Design review: a minibinder against a Myxococcus fulvus Fe2OG dioxygenase domain-containing protein

The surface this binder covers is a largely hydrophobic face of a beta sheet, with an open strand edge on either side and a helix alongside. It belongs to an Fe2OG dioxygenase domain-containing protein from Myxococcus fulvus. All structures and outcomes here are computed predictions, plausible but untested by experiment.

Target sequence: MHIGPLPPWAAKLAERLVAESILPWRPDQVIINEYIESQGISKHVDCESCFEEAIAMFSLLESWEMVFRKKNTKLKAAQLLERGSLAVLTGDARYQWTHEIPSRKMEPSGLPRGRRISITLRKVRTNQPNL

Starting 89-residue minibinder: MKIYNFFDTKSKEDEKELKSLEKKALKYLKVALKANGIKKSKDYVVQIVYDPKYKDSKDNKKGNPYYIKLIGDKIDKILRVPEKELSKV

Backbone model:
């Protein structure tokens, strides 16, 4: 078996996501991201061939806005990711919209940015030669 | 996209669990950055990744699933993190 277990704290989150039917499978990758002050991250779509459809993102410490832009259009949407929340990207949000954290000194609410941590859980696609 | 109020900050139990998770994440960041001599910088975002595919990759013969990724306009760099240092967290 090539799959090693997630760290215990991440495994607890992963098991809970499955038990609550939030995810249809148990994620096997965890990422801790730290954003400080004015930092952001450029628009992207998580690798489609690398990861199964659903991407789960926990927001910790501060509540920061994430911006979504629909590919090949001018459509833009903003979503505040509140501390303690879980955002799950599936369907169009996963594949047809890029997501980004804009570089800003302050959130649109007027609150200054200090630090945000996100925890992202994904499932790495395995090779399936004859599927 | 679905948004869940997963940790209800009005609940004492959920707030305690949330704070515990926040402390764990901060400690992982501190230990990983110290182990690599990395200073925090406004020039890059820090990611700590546990990746089972990296564990089994040919570039990682020791089987360590952890790495740090520094992502910024002028940097996109992967560094190793000793697994034993993170096991202390």
């Amino acid at each position: 078996m090539h799959i090693g277990p997630l760290p215990p704290w991440a495994a607890k989150l992963a098991e809970r996501l499955v038990a609550e039917s939030i995810l249809p499978w148990r994620p096997d990758q965890v990422i801790i991201n730290e954003y400080i002050e004015s930092q952001g991250i450029s628009k992207h779509v998580d690798c489609e061939s690398c990861f199964e459809e659903a991407i789960a993102m926990f927001s910790l410490l501060e509540s920061w806005e994430m911006v979504f832009r629909k590919k090949n259009t001018k459509l833009k949407a903003a979503q505040l990711l509140e501390r303690g929340s879980l955002a799950v990207l599936t369907g169009d949000a996963r594949y047809q919209w890029t997501h980004e954290i804009p570089s800003r000194k302050m959130e649109p609410s007027g609150l200054p940015r200090g630090r945000r941590i996100s925890i992202t859980l994904r499932k790495v696609r395995t090779n399936q030669p004859n599927l | 996209m679905k948004i869940y109020n997963f940790f209800d900050t009005k609940s004492k139990e959920d707030e305690k669990e949330l704070k515990s998770l926040e402390k764990k994440a901060l400690k992982y960041l501190k230990v990983a950055l110290k182990a690599n001599g990395i200073k925090k910088s406004k020039d890059y975002v820090v990611q700590i990744v546990y990746d089972p595919k990296y564990k089994d990759s040919k570039d990682n013969k020791k089987g360590n699933p952890y790495y740090i990724k520094l992502i910024g306009d002028k940097i996109d760099k992967i560094l190793r993190v000793p697994e034993k240092e993170l096991s202390k967290v």

The binder's first strand pairs with one edge of the sheet, at target L86 and V88, and its second strand with the other, at target V30, I32 and E34. Between them, its first helix lies across target W9, I32, L60, I117 and I119. Each mutant is built on the best design so far, called the working design, and compared with it. Replacements are always in the binder.

For the A25M and K40R mutant, predicted binding affinity improves. Binder A25 reaches only target I32 and I117, whereas the longer, flexible methionine also meets W9, L60 and I119. Arginine at position 40 keeps the lysine's salt bridge to target E34 and adds contact with target I36, though it remains near the like charge of target R115. Fuller packing is a plausible cause, but neither replacement can be credited alone. Both enter the working design.

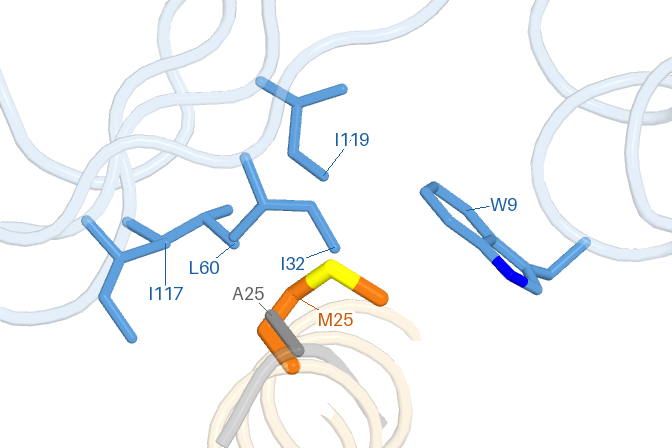
A25M among target W9, I32, L60, I117 and I119, with the old side chain gray, the new one orange and target residues blue. The close-ups each come from a single predicted structure, whose polar contacts are dashed; the text counts only contacts that most of the models share.

Against the target, combining M1K, N5Y and L18H makes for a far worse predicted binder. Binder M1 rests against target F68, Q79 and L89; lysine keeps F68 but exchanges the others for A93. Histidine at position 18 retains target R83 and loses G84, while the new tyrosine gains a hydrogen bond to target E82. A charge placed in the mostly nonpolar site around position 1 may be costly, although the other replacements could contribute. None is kept.

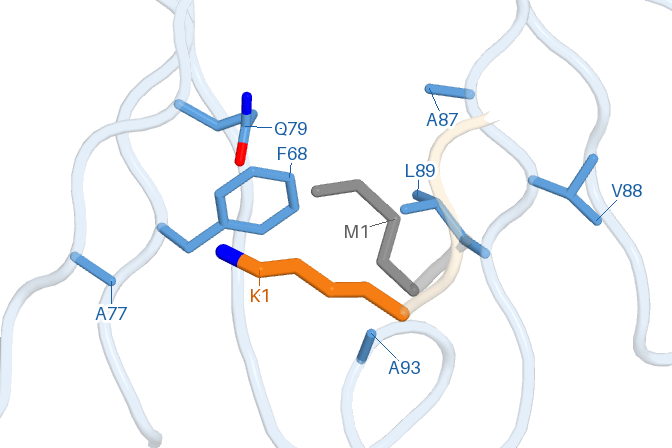
M1K with target F68, Q79, L89 and A93.

Binding of the target after K42S, I48Y and K53Y is predicted to deteriorate, so these are dropped. Position 42 only grazes target Q39 either way. Tyrosine at 53 gives up a hydrogen bond to the backbone of target R125 for one to D28, and adds contact with target M1 and H2. Tyrosine at 48 preserves the backbone pairing and packing with target I32, though its hydroxyl may suit that nonpolar neighbor poorly. The contacts themselves offer no clear explanation.

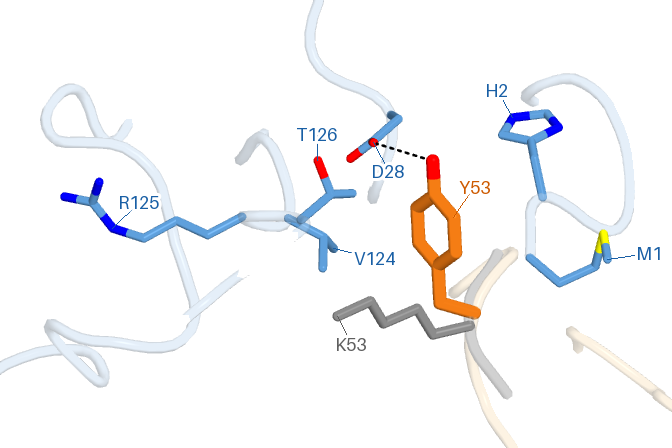
K53Y with target M1, H2, D28, V124 and R125.

With the working design as the baseline, the combination of Y44F, V45I and K69R raises predicted affinity. Isoleucine at 45 keeps the strand-friendly branching of valine and its contacts with target Y35 and Q39, and extends to target I41. Position 44 retains its backbone hydrogen bond to target Q39, and position 69 has no lasting target contact before or after. The added packing is the most visible explanation, though it is not isolated. All three are carried forward.

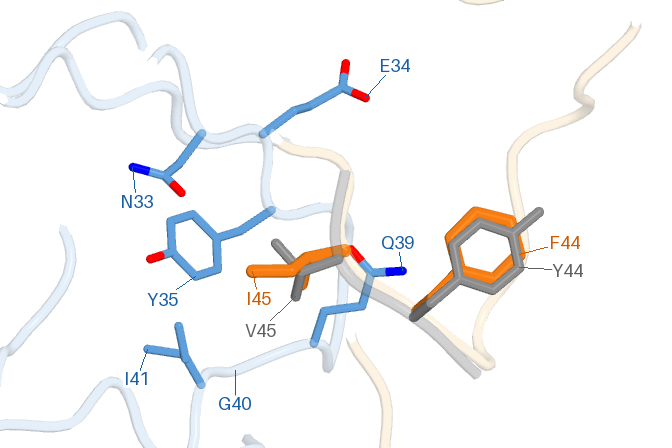
V45I and Y44F with target Y35, Q39 and I41.

Modelled binding after Y28K and V49A is about the same. Lysine still lies against target W9 but loses the tyrosine's hydrogen bond to it and the contact with target I32. Alanine at 49 largely withdraws from target I31. These interactions appear dispensable, and the working design is unchanged.

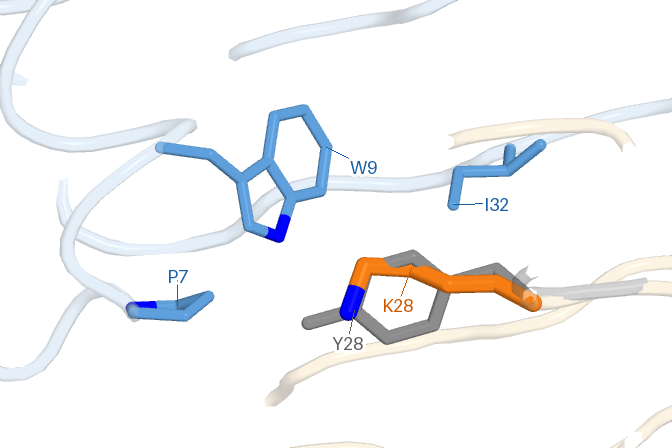
Y28K with target P7, W9 and I32.

The K2Y, Y28D and I48F mutant is expected to bind on par with the working design, which stays. Position 2 pairs with target V88 through its backbone, which tyrosine also supplies. Aspartate at 28 surrenders nearly all contact with target W9 and I32, again suggesting a tolerant position. Phenylalanine at 48 keeps both pairing and packing with target I32, so a nonpolar ring seems to fit.

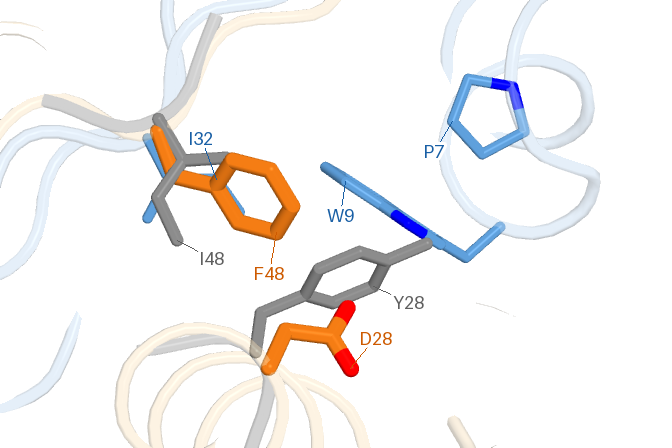
I48F and Y28D with target P7, W9 and I32.

For the M1Y, F7W and K53Q mutant, computed affinity declines. Tyrosine at 1 keeps the methionine's partners, adds target A93 and hydrogen-bonds to target Q79. Tryptophan at 7 reaches beyond target F58 and G84 to L13 and L60. However, binder positions 52 and 53 both release target V124, and binder F6 loses target I22. The larger rings may disturb nearby packing, or the lysine may be missed. The mutant is set aside.

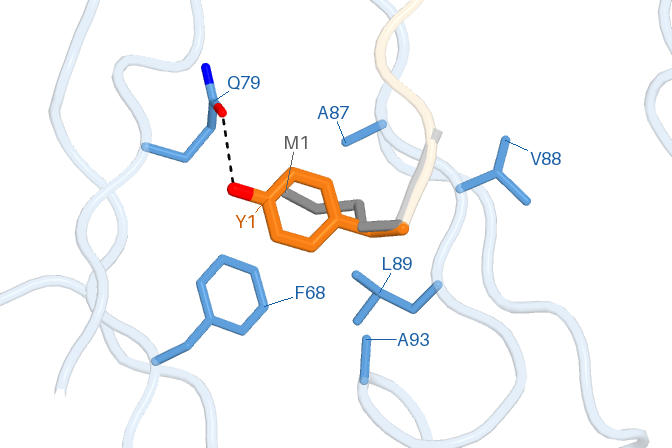
M1Y with target F68, Q79, L89 and A93.

Against the target, M25A, Y28Q and Y50L together make for a worse binder in the predictions. Binder Y50 spreads over target P5, L6, P7 and V30 and hydrogen-bonds to the backbone of P5; leucine keeps only the L6 contact and the backbone pairing with V30. Alanine at 25 scarcely reaches the methionine's partners, and glutamine at 28 leaves target W9. Since position 28 has tolerated other polar residues, suspicion falls on the loss at 50, perhaps compounded by that at 25. The working design stands.

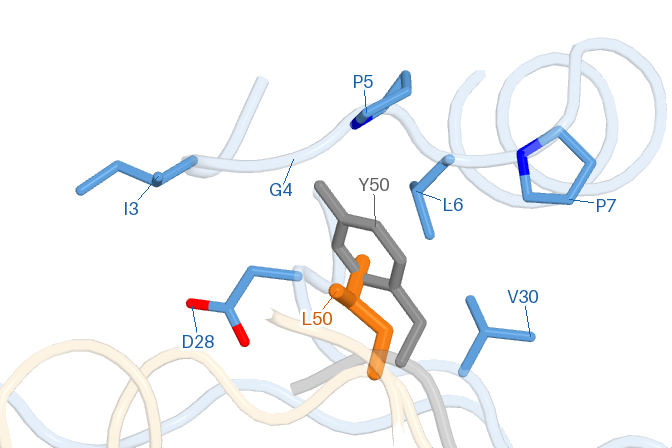
Y50L with target P5, L6, P7 and V30.

Predicted binding of the target deteriorates after R40K and I48H, and neither is retained. Lysine preserves the salt bridge to target E34 but loses the arginine's packing against E34 and I36. Histidine contacts target I32 as isoleucine does, yet brings polar atoms to a hydrophobic surface. A penalty for polarity there would fit the tyrosine and phenylalanine mutants too.

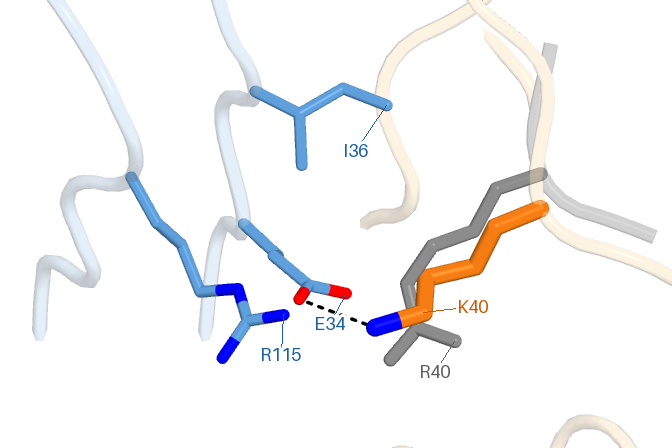
R40K with target E34, I36 and R115.

Relative to the working design, the set Y4H, E17Q and K24M keeps predicted affinity at baseline. Histidine at 4 loses target V88 but holds I22 and the pairing with target L86. Glutamine at 17 gives up the salt bridge to target R16, and methionine at 24 lies against target W9 as lysine does. That salt bridge seems to add little, as is common for ion pairs near solvent. Nothing is carried forward.

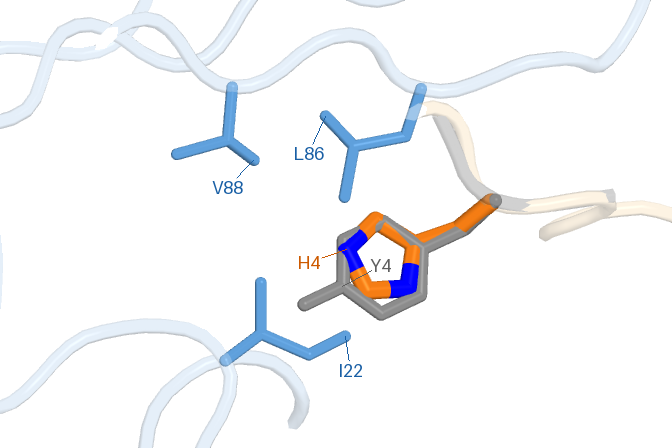
Y4H with target I22, L86 and V88.

Computed binding after R40K and V46T is essentially the same, leaving the working design in place. Lysine loses target I36 but this time both packs against target E34 and forms the salt bridge. Threonine, similar in shape to valine, maintains the backbone pairing with target E34. The tolerance of R40K here points toward I48H as the likelier liability in the earlier pair.

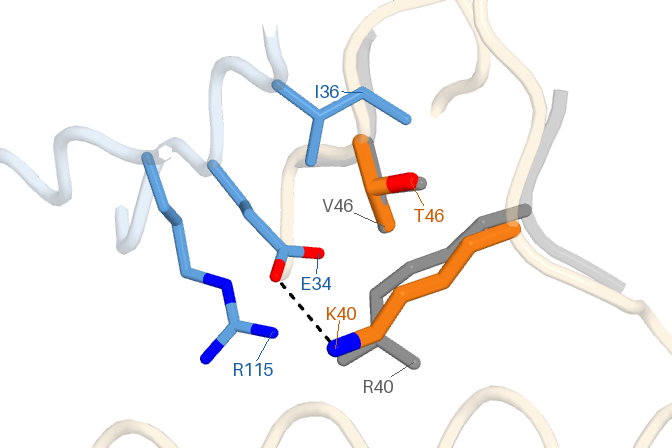
R40K and V46T with target E34, I36 and R115.

The I3L, Y4R and L18V mutant is expected to match the working design in binding and is not adopted. Leucine at 3 meets target Q79 and A87 as before. Arginine at 4 loses target V88 while preserving the strand pairing. The shorter valine at 18 mostly retreats from target R83 and G84, which suggests that lost packing here does not by itself explain the large decline of the mutant containing L18H.

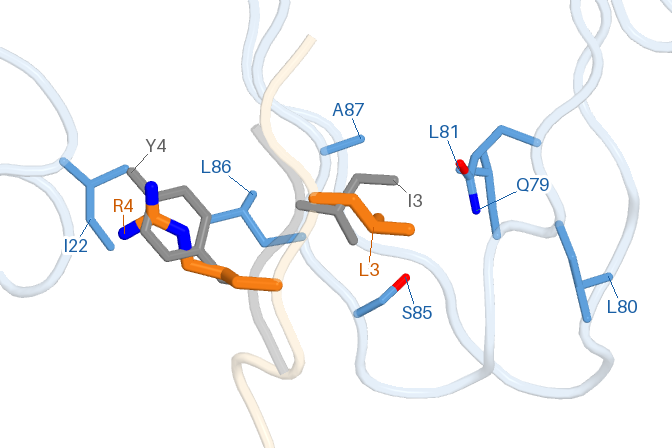
I3L and Y4R with target I22, Q79, L86 and A87.

For the Y4N, N5H and E22L mutant, predicted affinity holds steady. Asparagine at 4 retains only the backbone pairing with target L86, while histidine at 5 picks up target E82. Leucine at 22 forfeits the salt bridge to target R83 and the hydrogen bond to the backbone of target L61, but adds I117 to its contacts with L60 and L61. New packing may offset the losses. The working design remains as it is.

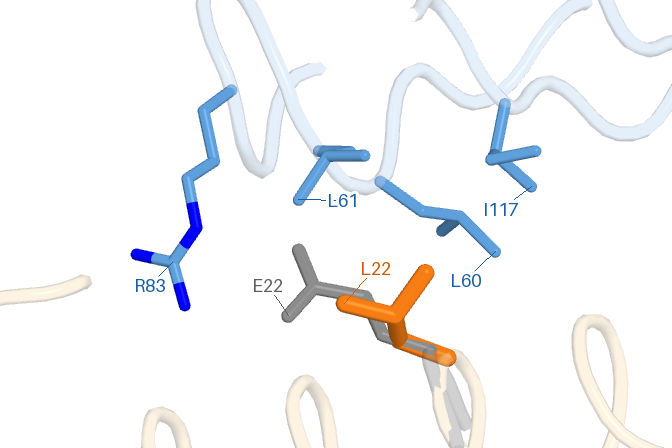
E22L with target L60, L61, R83 and I117.

Against the target, E22D with L29Y makes for a binder of about unchanged predicted strength. The shorter aspartate keeps the salt bridge to target R83 but loses target L60 and the hydrogen bond to L61. Tyrosine at 29 retains the leucine's partners and adds hydrogen bonds to the backbone of target I32 and E34, while binder L21 loses target L60 and I119. Gains and losses may cancel, and the pair is not kept.

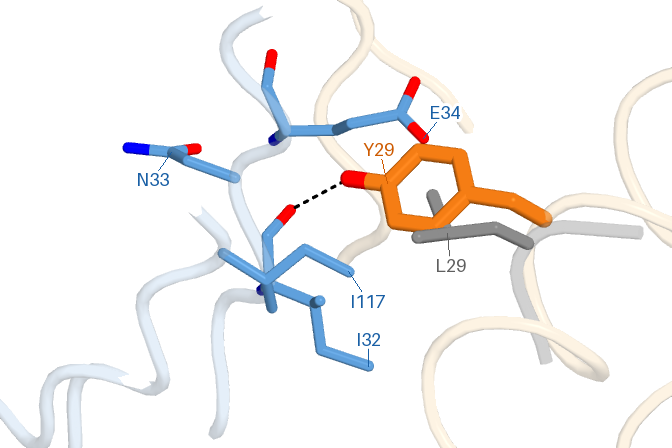
L29Y with target I32, N33, E34 and I117.

Modelled binding of the target remains comparable after Y4F, S41P and K42Y. Phenylalanine at 4 reproduces the tyrosine's contacts, so the hydroxyl looks unnecessary. Proline, which has no amide hydrogen, loses the backbone hydrogen bond to target Q39. Tyrosine at 42 supplies one instead and also engages target E34 and I36, so the loop may simply redistribute its contacts. The working design is retained.

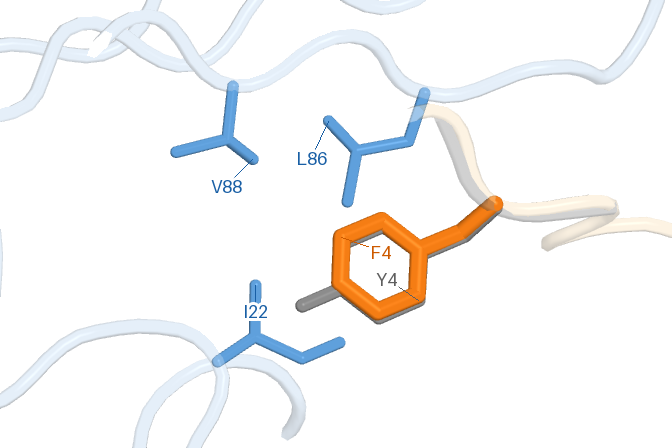
Y4F with target I22, L86 and V88.

Compared with the working design, M25A with L86F keeps computed affinity at baseline, and neither is adopted. Binder position 86 makes no lasting contact with the target in either form. Alanine at 25 falls back to target I32 and I117, while binder L21 gains target W9 and L13 and loses I119. This repacking may partly compensate. Methionine therefore looks dispensable here, which strengthens the case against Y50L in the earlier mutant that also carries M25A.

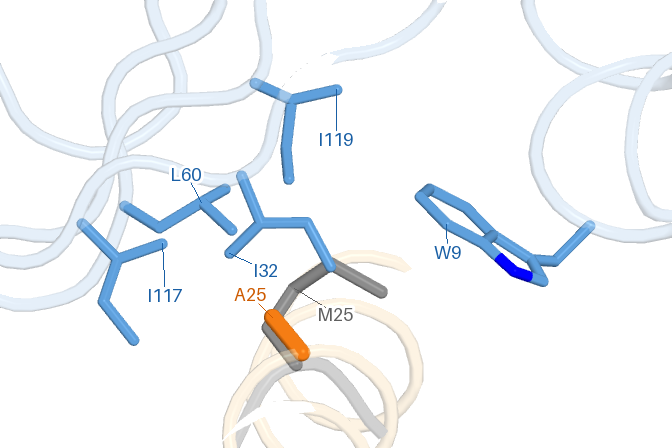
M25A with target W9, I32, L60, I117 and I119.

The best design overall carries A25M, K40R, Y44F, V45I and K69R. It is predicted to bind better than the start, and its interface is modelled with confidence.

Final sequence: MKIYNFFDTKSKEDEKELKSLEKKMLKYLKVALKANGIKRSKDFIVQIVYDPKYKDSKDNKKGNPYYIRLIGDKIDKILRVPEKELSKV

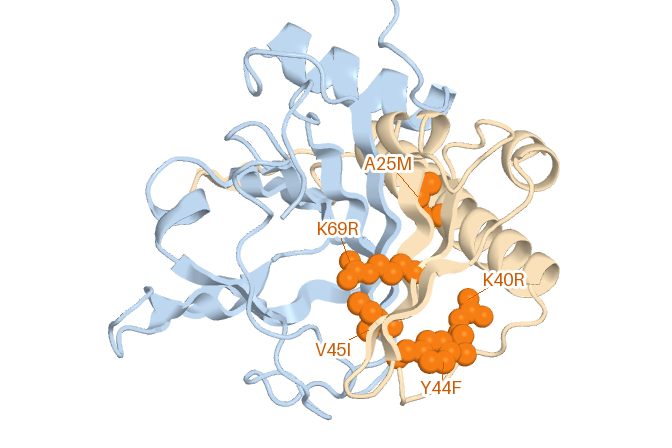
The final complex, with the target pale blue, the binder pale orange and the side chains that differ from the start as orange spheres.

The predictions favor a binder that pairs with both edges of the target's sheet, through the backbone at positions 2, 4, 7, 46, 48 and 50, and covers the face between with nonpolar side chains. Binder F6, L21 and L26 supply part of that cover, though they are never varied. Methionine at 25 with arginine at 40 is favored as a pair, yet each can be reverted in some combination without clear cost. Isoleucine at 45, reaching target I41, is likewise favored as part of a group.

Although no replacement is tested alone, the predictions also favor keeping methionine at binder position 1, phenylalanine at 7, a nonpolar side chain at 48, tyrosine at 50 against the target's proline-rich loop, and lysine at 53 near target V124. Positions 4 and 28 accept varied chemistry, and the salt bridges from 17 and 22 appear optional. The changes to avoid are those that accompany weaker predicted binding: a charge at 1, larger rings at 1 and 7 together, a polar ring at 48, a smaller side chain at 50 and removal of the lysine at 53.